# Substitutions in a minibinder against a Herbaspirillum MipA family protein

The binder covers a largely hydrophobic stretch of β-strands, bordered by loops carrying polar, charged and aromatic side chains, on the MltA-interacting MipA family protein from Herbaspirillum. It is 92 residues long and meets this surface mainly through helices 1 and 4. All structures and binding outcomes here are computed, and none is measured.

Target sequence: MNKTLLCTLLLSFAGHACAQQAAPDADFPDHLTGDIGPGVFRLERNILGKSDKTSVLPYAYFDYKRFFARLDTFGFKTVKMGAGYLELAARVNFDHMDAERGLNRRSNSIPIGIGTLQETRFGAFFLNAFYDVNKSNGTLLEAIYAAQVDIGRAHIYPQVGIERRSSAYNDYFYGVTASESAASGFRQYHAGASTTPMLGLTIEMPIAENWVGNITFRRKWLGNGIANSPIINHSTENMGLVAINYHFK

Starting binder: SEEEDALFFAILALKVFYYFLEYFQNGDPDEFEEKIEDILDDAEDFGLDELYDELKELLDEAEEESDDEDVVMTLKQLAIITAFVEYARKNR

Each trial is compared with the parent sequence, the best design up to that point. Substituted residues always belong to the binder, and the partners they contact belong to the target.

1. R89K changes an arginine in helix 4 that rests against target Tyr246 and Phe248. Predicted affinity rises sharply, and the substitution is carried forward. Lysine keeps both aromatic partners, while binder Glu3 gains a salt bridge to Arg66 and contact with Phe67. The slimmer cation may let the whole binder settle better, though the local contacts alone do not explain the gain.

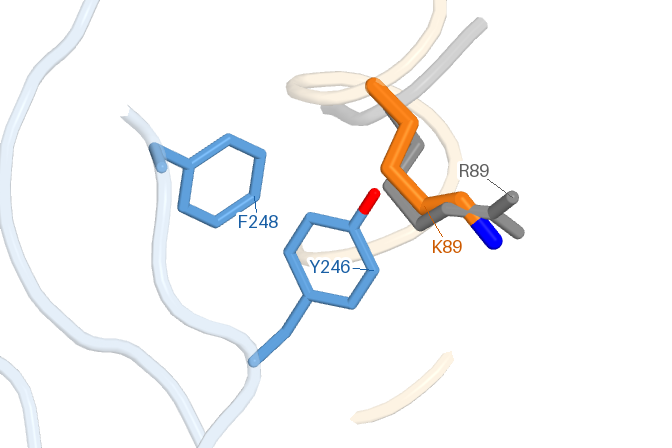
R89K beside target Tyr246 and Phe248, with the old side chain gray, the new one orange and target residues blue. In every panel, a dashed line is a polar contact in that particular model; only those that persist from model to model count as bonds in the text.

2. E22P/L78I alters Glu22, which grazes target Asn108, and Leu78, which lies on Pro38. The predicted effect is negative. Pro22 meets Leu57 and Phe94 and Ile78 keeps Pro38, but the binder shifts and loses its salt bridges to Lys65 and Arg66. Proline may distort helix 1, although the two substitutions are not separated.

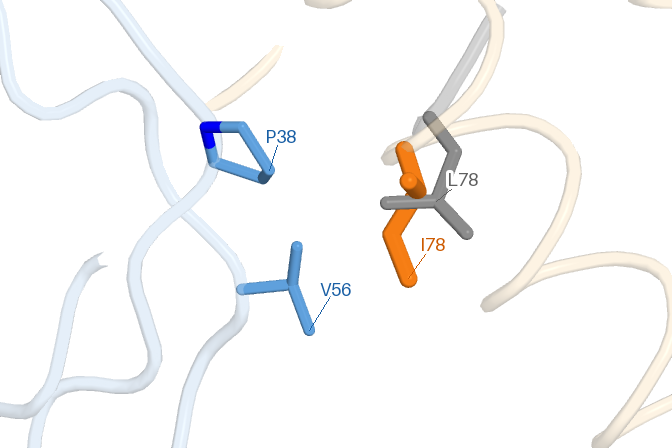
L78I with target Pro38 and Val56.

3. E22R reverses the charge of that same glutamate at the edge of target Asn108. Predicted affinity falls steeply, and the binder can no longer be placed reliably. So faint a contact does not account for this; Glu22 may matter for helix stability or charge balance.

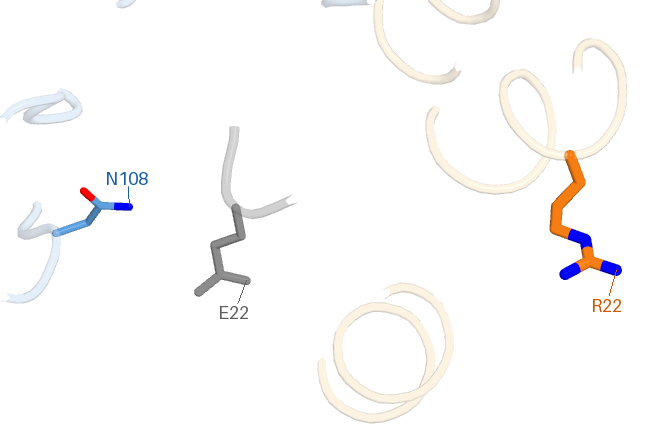
E22R superimposed on the parent's pose, near target Asn108.

4. F20Y adds a hydroxyl to a ring lying over target Val56, Leu57 and Pro58. Predicted affinity falls. Tyrosine keeps these neighbors, but the binder moves and its Glu2 and Glu3 lose their salt bridges. There may be too little room for a longer rigid side chain.

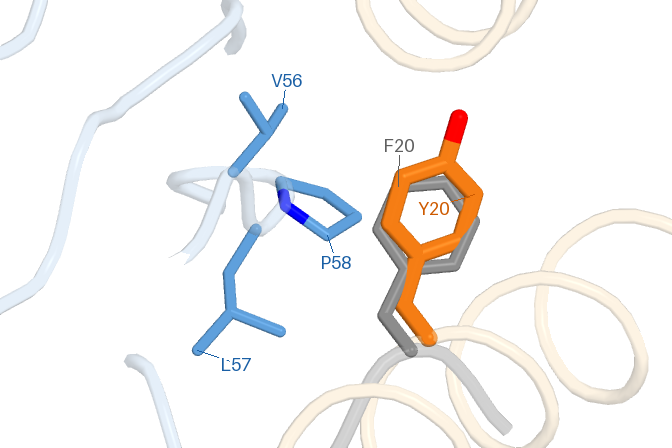
F20Y with target Val56, Leu57 and Pro58.

5. Q25T/K89L replaces Gln25, which touches target His96 and hydrogen-bonds to Asn108 and, through its backbone, Lys53, along with Lys89 on Tyr246 and Phe248. The predicted effect is strongly negative, with no dependable binding mode. Threonine may be too short to reach Asn108, and leucine removes a cation from beside aromatic rings; either could be responsible.

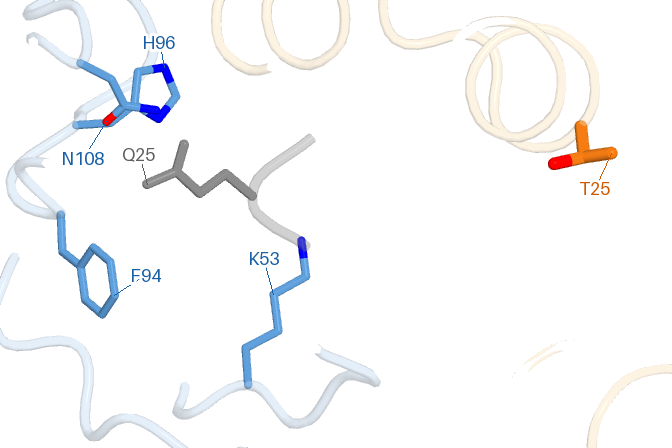
Q25T superimposed on the parent's pose, with target Lys53, Phe94, His96 and Asn108.

6. E2D shortens the acid that pairs with target Lys65. Predicted affinity is essentially unchanged, and the parent sequence stays. Aspartate only brushes the lysine, which suggests that this salt bridge contributes little by itself.

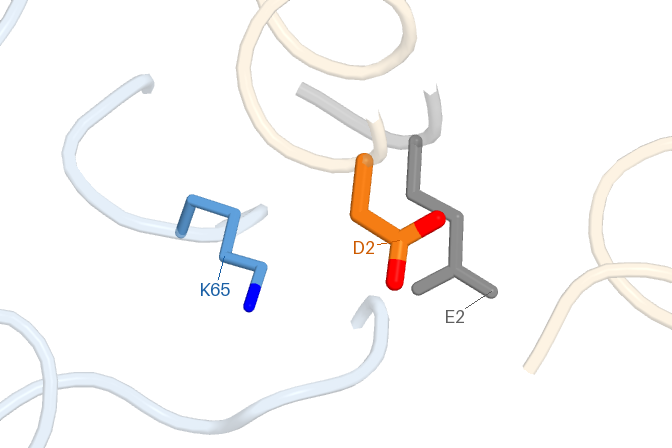
E2D beside target Lys65.

7. E3D shortens the next acid, which pairs with target Arg66 and leans on Phe67. Here predicted affinity falls a long way. Asp3 loses both partners and merely skims Lys65 as the binder shifts. Glutamate's extra methylene probably supplies both reach and a surface for the ring.

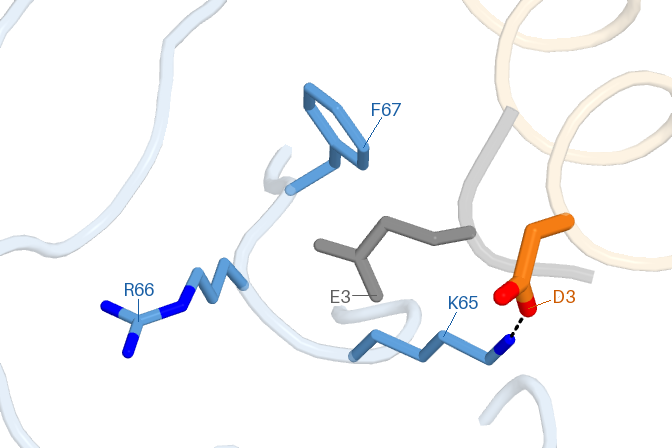
E3D with target Lys65, Arg66 and Phe67.

8. L21F enlarges a leucine in contact with target Phe94. The predicted effect is negative. The new ring reaches Leu57 as well as Phe94, but binder Glu3 comes off Phe67. Added bulk may disturb the seating of helix 1 farther along.

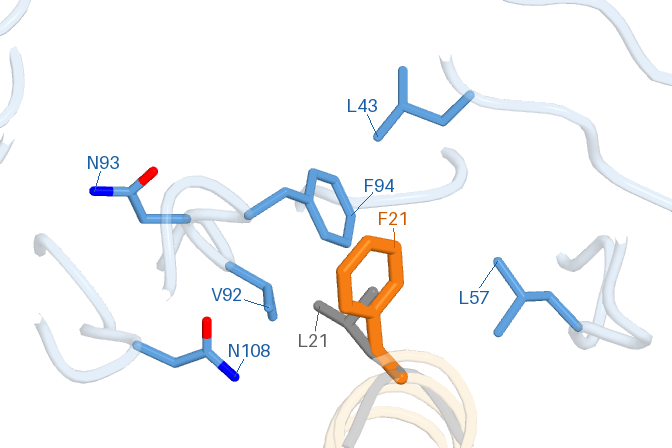
L21F among target Leu43, Leu57, Val92 and Phe94.

9. A6R/F24M changes Ala6, tucked against target Tyr64, Lys65 and Phe67, and Phe24, which covers Phe41, Lys53, Thr54 and Ser55. Predicted affinity falls sharply. Arg6 pairs with Asp30 and hydrogen-bonds to Tyr64, while Met24 touches Phe41, Ser55 and Phe94 but lacks the old backbone hydrogen bond to Lys53. Binder Glu2 and Glu3 lose their salt bridges. This trial alone cannot divide the blame.

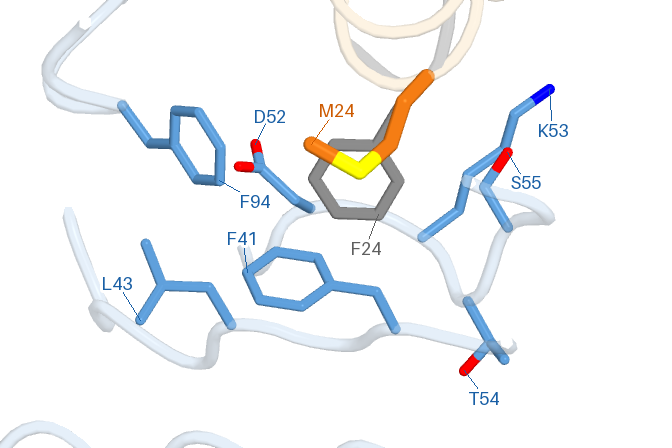
F24M with target Phe41, Lys53, Thr54, Ser55 and Phe94.

10. V85M lengthens a helix 4 side chain seated against target Ile36 and Tyr246. The predicted effect is large and negative. Methionine keeps both and adds Trp211, yet binder Phe9 leaves Ile36 and binder Gln77 leaves Val56. The longer chain plausibly crowds a site that suits a compact residue.

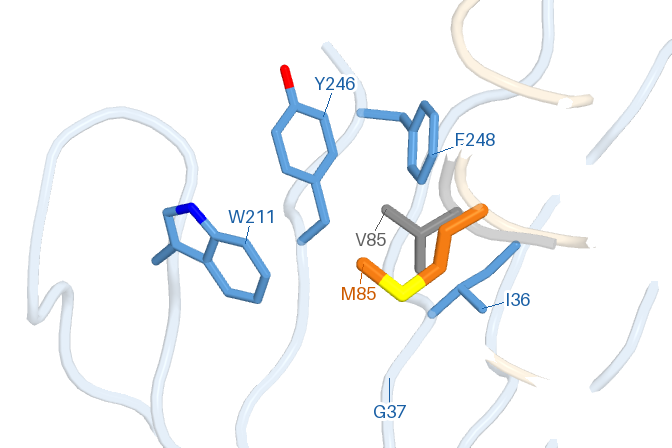
V85M with target Ile36, Trp211 and Tyr246.

11. A13G removes a methyl group that touches target Phe62. Predicted affinity falls heavily. Glycine holds no consistent contact, the binder is displaced, and the salt bridges to Lys65 and Arg66 disappear. Lost packing and a more flexible helix could both contribute.

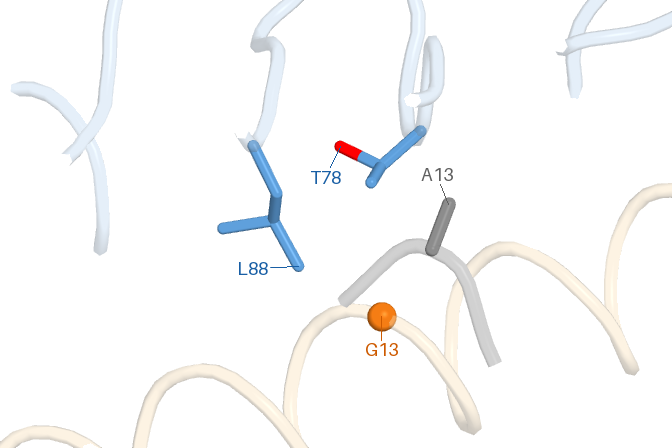
A13G with the parent binder superimposed on the variant's pose, near target Thr78 and Leu88.

12. F9W/Q25Y enlarges Phe9, nestled among target Leu32, Ile36, Phe62 and Tyr64, and Gln25, which engages Lys53, His96 and Asn108. The predicted effect is strongly negative, and no trustworthy arrangement of the complex emerges. Tryptophan may overfill its pocket, or tyrosine may fail to replace the amide's hydrogen bonding.

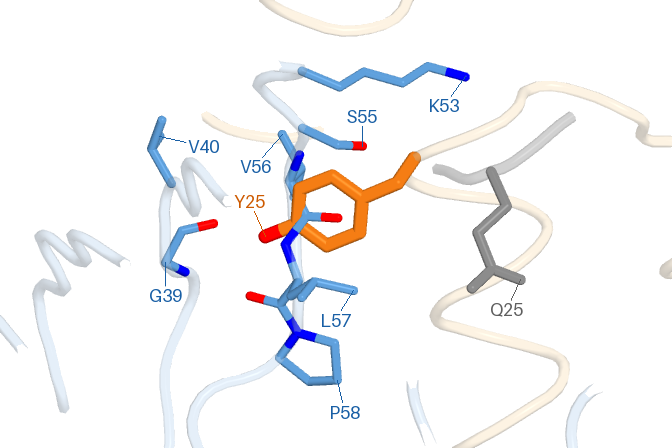
Q25Y superimposed on the parent's pose, with target Lys53, Ser55, Val56 and Leu57.

13. A6R, now alone, replaces the alanine facing target Tyr64, Lys65 and Phe67. Predicted affinity falls steeply. Arginine hydrogen-bonds to Tyr64 but brings its positive charge close to Lys65, and binder Glu3 abandons Arg66 and Phe67 to pair with Lys65 in place of binder Glu2. A6R is thus enough for a loss like that in trial 9, probably because this loop accommodates a bulky cation poorly.

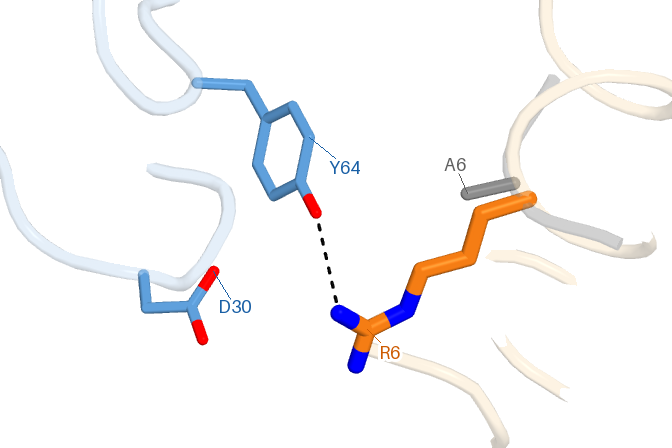
A6R with the parent binder superimposed on the variant's pose, near target Asp30 and Tyr64.

14. F20Q puts an amide in place of the ring over target Val56, Leu57 and Pro58. Predicted affinity rises, and this variant becomes the parent sequence. Gln20 touches only Pro58, while binder Leu21 gains Leu57 and binder Phe24 gains Leu43. Binder Glu3 meets Lys65 and gives up its Arg66 salt bridge, so that pairing appears dispensable here. Together with F20Y, this suggests that less bulk at position 20 lets its neighbors settle.

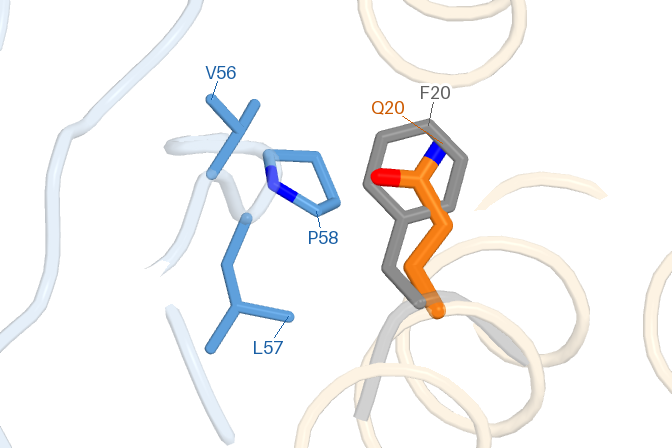
F20Q with target Val56, Leu57 and Pro58.

15. R92N changes the binder's last residue, which lies against target Phe248 and hydrogen-bonds to the backbones of Leu32 and Lys249. The predicted effect is strongly negative. Asparagine retains the Leu32 bond and touches His31, but loses Phe248 and Lys249. It seems too short to bridge both segments, and the lost charge may also matter.

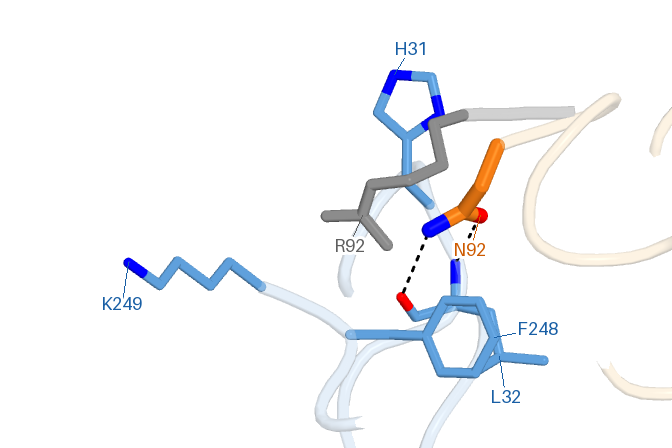
R92N with target His31, Leu32, Phe248 and Lys249.

16. F24N/N26D alters Phe24, spread over target Leu43, Lys53, Thr54, Ser55 and Leu57, and Asn26, hydrogen-bonded to His96. The predicted effect is positive, and both substitutions are kept. Asn24 preserves the backbone bond to Lys53 and adds hydrogen bonds to Ser55 and the Val56 backbone. Asp26 keeps His96 and pairs with Arg105, despite the like charge of nearby Asp98. Better polar matching probably outweighs the lost ring, though neither substitution can be credited alone.

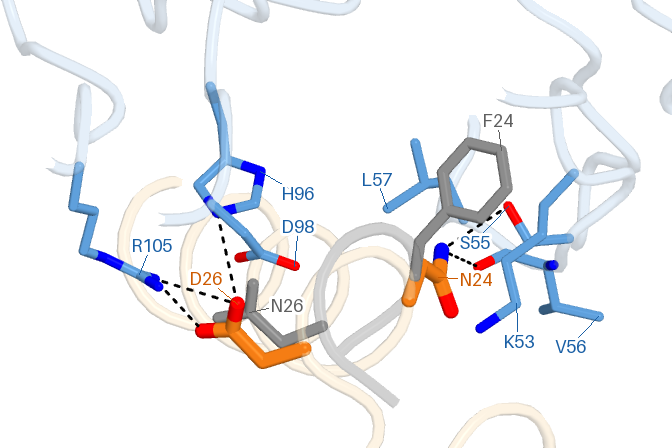
F24N/N26D with target Lys53, Ser55, Val56, His96, Asp98 and Arg105.

17. L7E makes an acid of the leucine resting on target Phe67. Predicted affinity holds about level, so the parent sequence is retained. Glutamate still touches the ring, presumably through its methylenes. Binder Tyr18 loses a hydrogen bond to the Asn108 backbone, while helix 1 picks up contacts with target Thr4 and Ser12, with no evident net benefit.

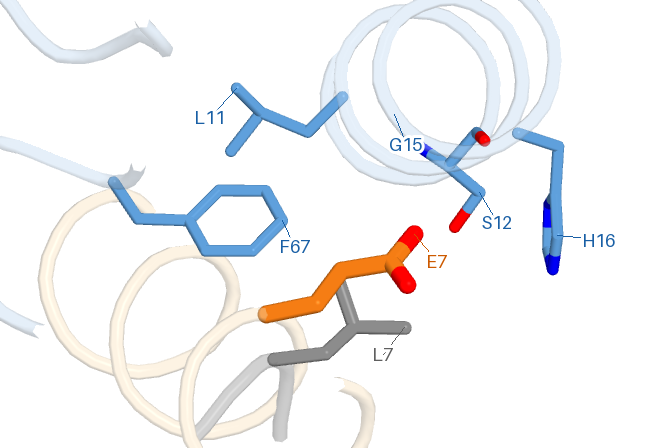
L7E with target Leu11, Ser12, His16 and Phe67.

The best design overall is the trial 16 variant, F20Q/F24N/N26D/R89K, whose predicted affinity is far above that of the start and whose interface is modelled with confidence.

Final binder: SEEEDALFFAILALKVFYYQLEYNQDGDPDEFEEKIEDILDDAEDFGLDELYDELKELLDEAEEESDDEDVVMTLKQLAIITAFVEYAKKNR

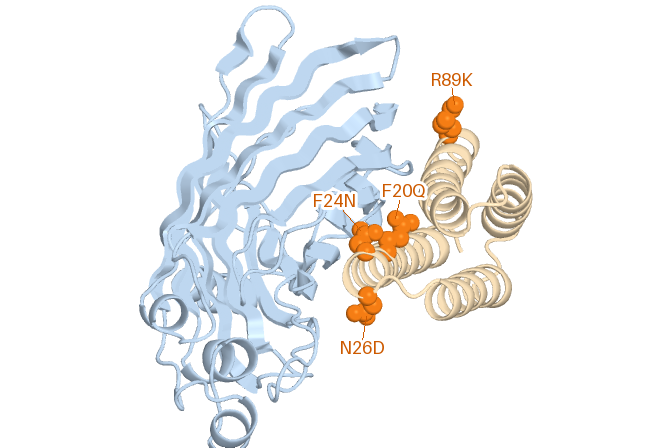
The final complex, with the target pale blue, the binder pale orange and side chains that differ from the start as orange spheres.

For this target, the predictions favor a closely fitted hydrophobic center with polar edges. Binder Phe9, Leu14, Phe17, Tyr18, Leu21 and Ile81 cover the strands and adjoining loops, although of these only Leu21 is tested alone. Alanine is preferred at binder positions 6 and 13, leucine at 21 and valine at 85. Larger residues at 21 and 85 reach extra partners yet lower predicted affinity.

At the binder's edges, the predictions favor a full-length glutamate at 3 facing target Arg66 and Phe67, lysine at 89 against Tyr246 and Phe248, and glutamine over an aromatic ring at 20. They also favor binder Asn24 and Asp26 together, facing target Ser55 and Arg105, with binder Gln25 retained between them. Arginine is preferred to asparagine at 92, although it is not among the final model's contacts, and positions 2 and 7 tolerate the substitutions tried. The changes to avoid, by these predictions, are arginine at 6 or 22, glycine at 13, shorter side chains at 3 or 92, and added bulk where the helices already sit close to the target.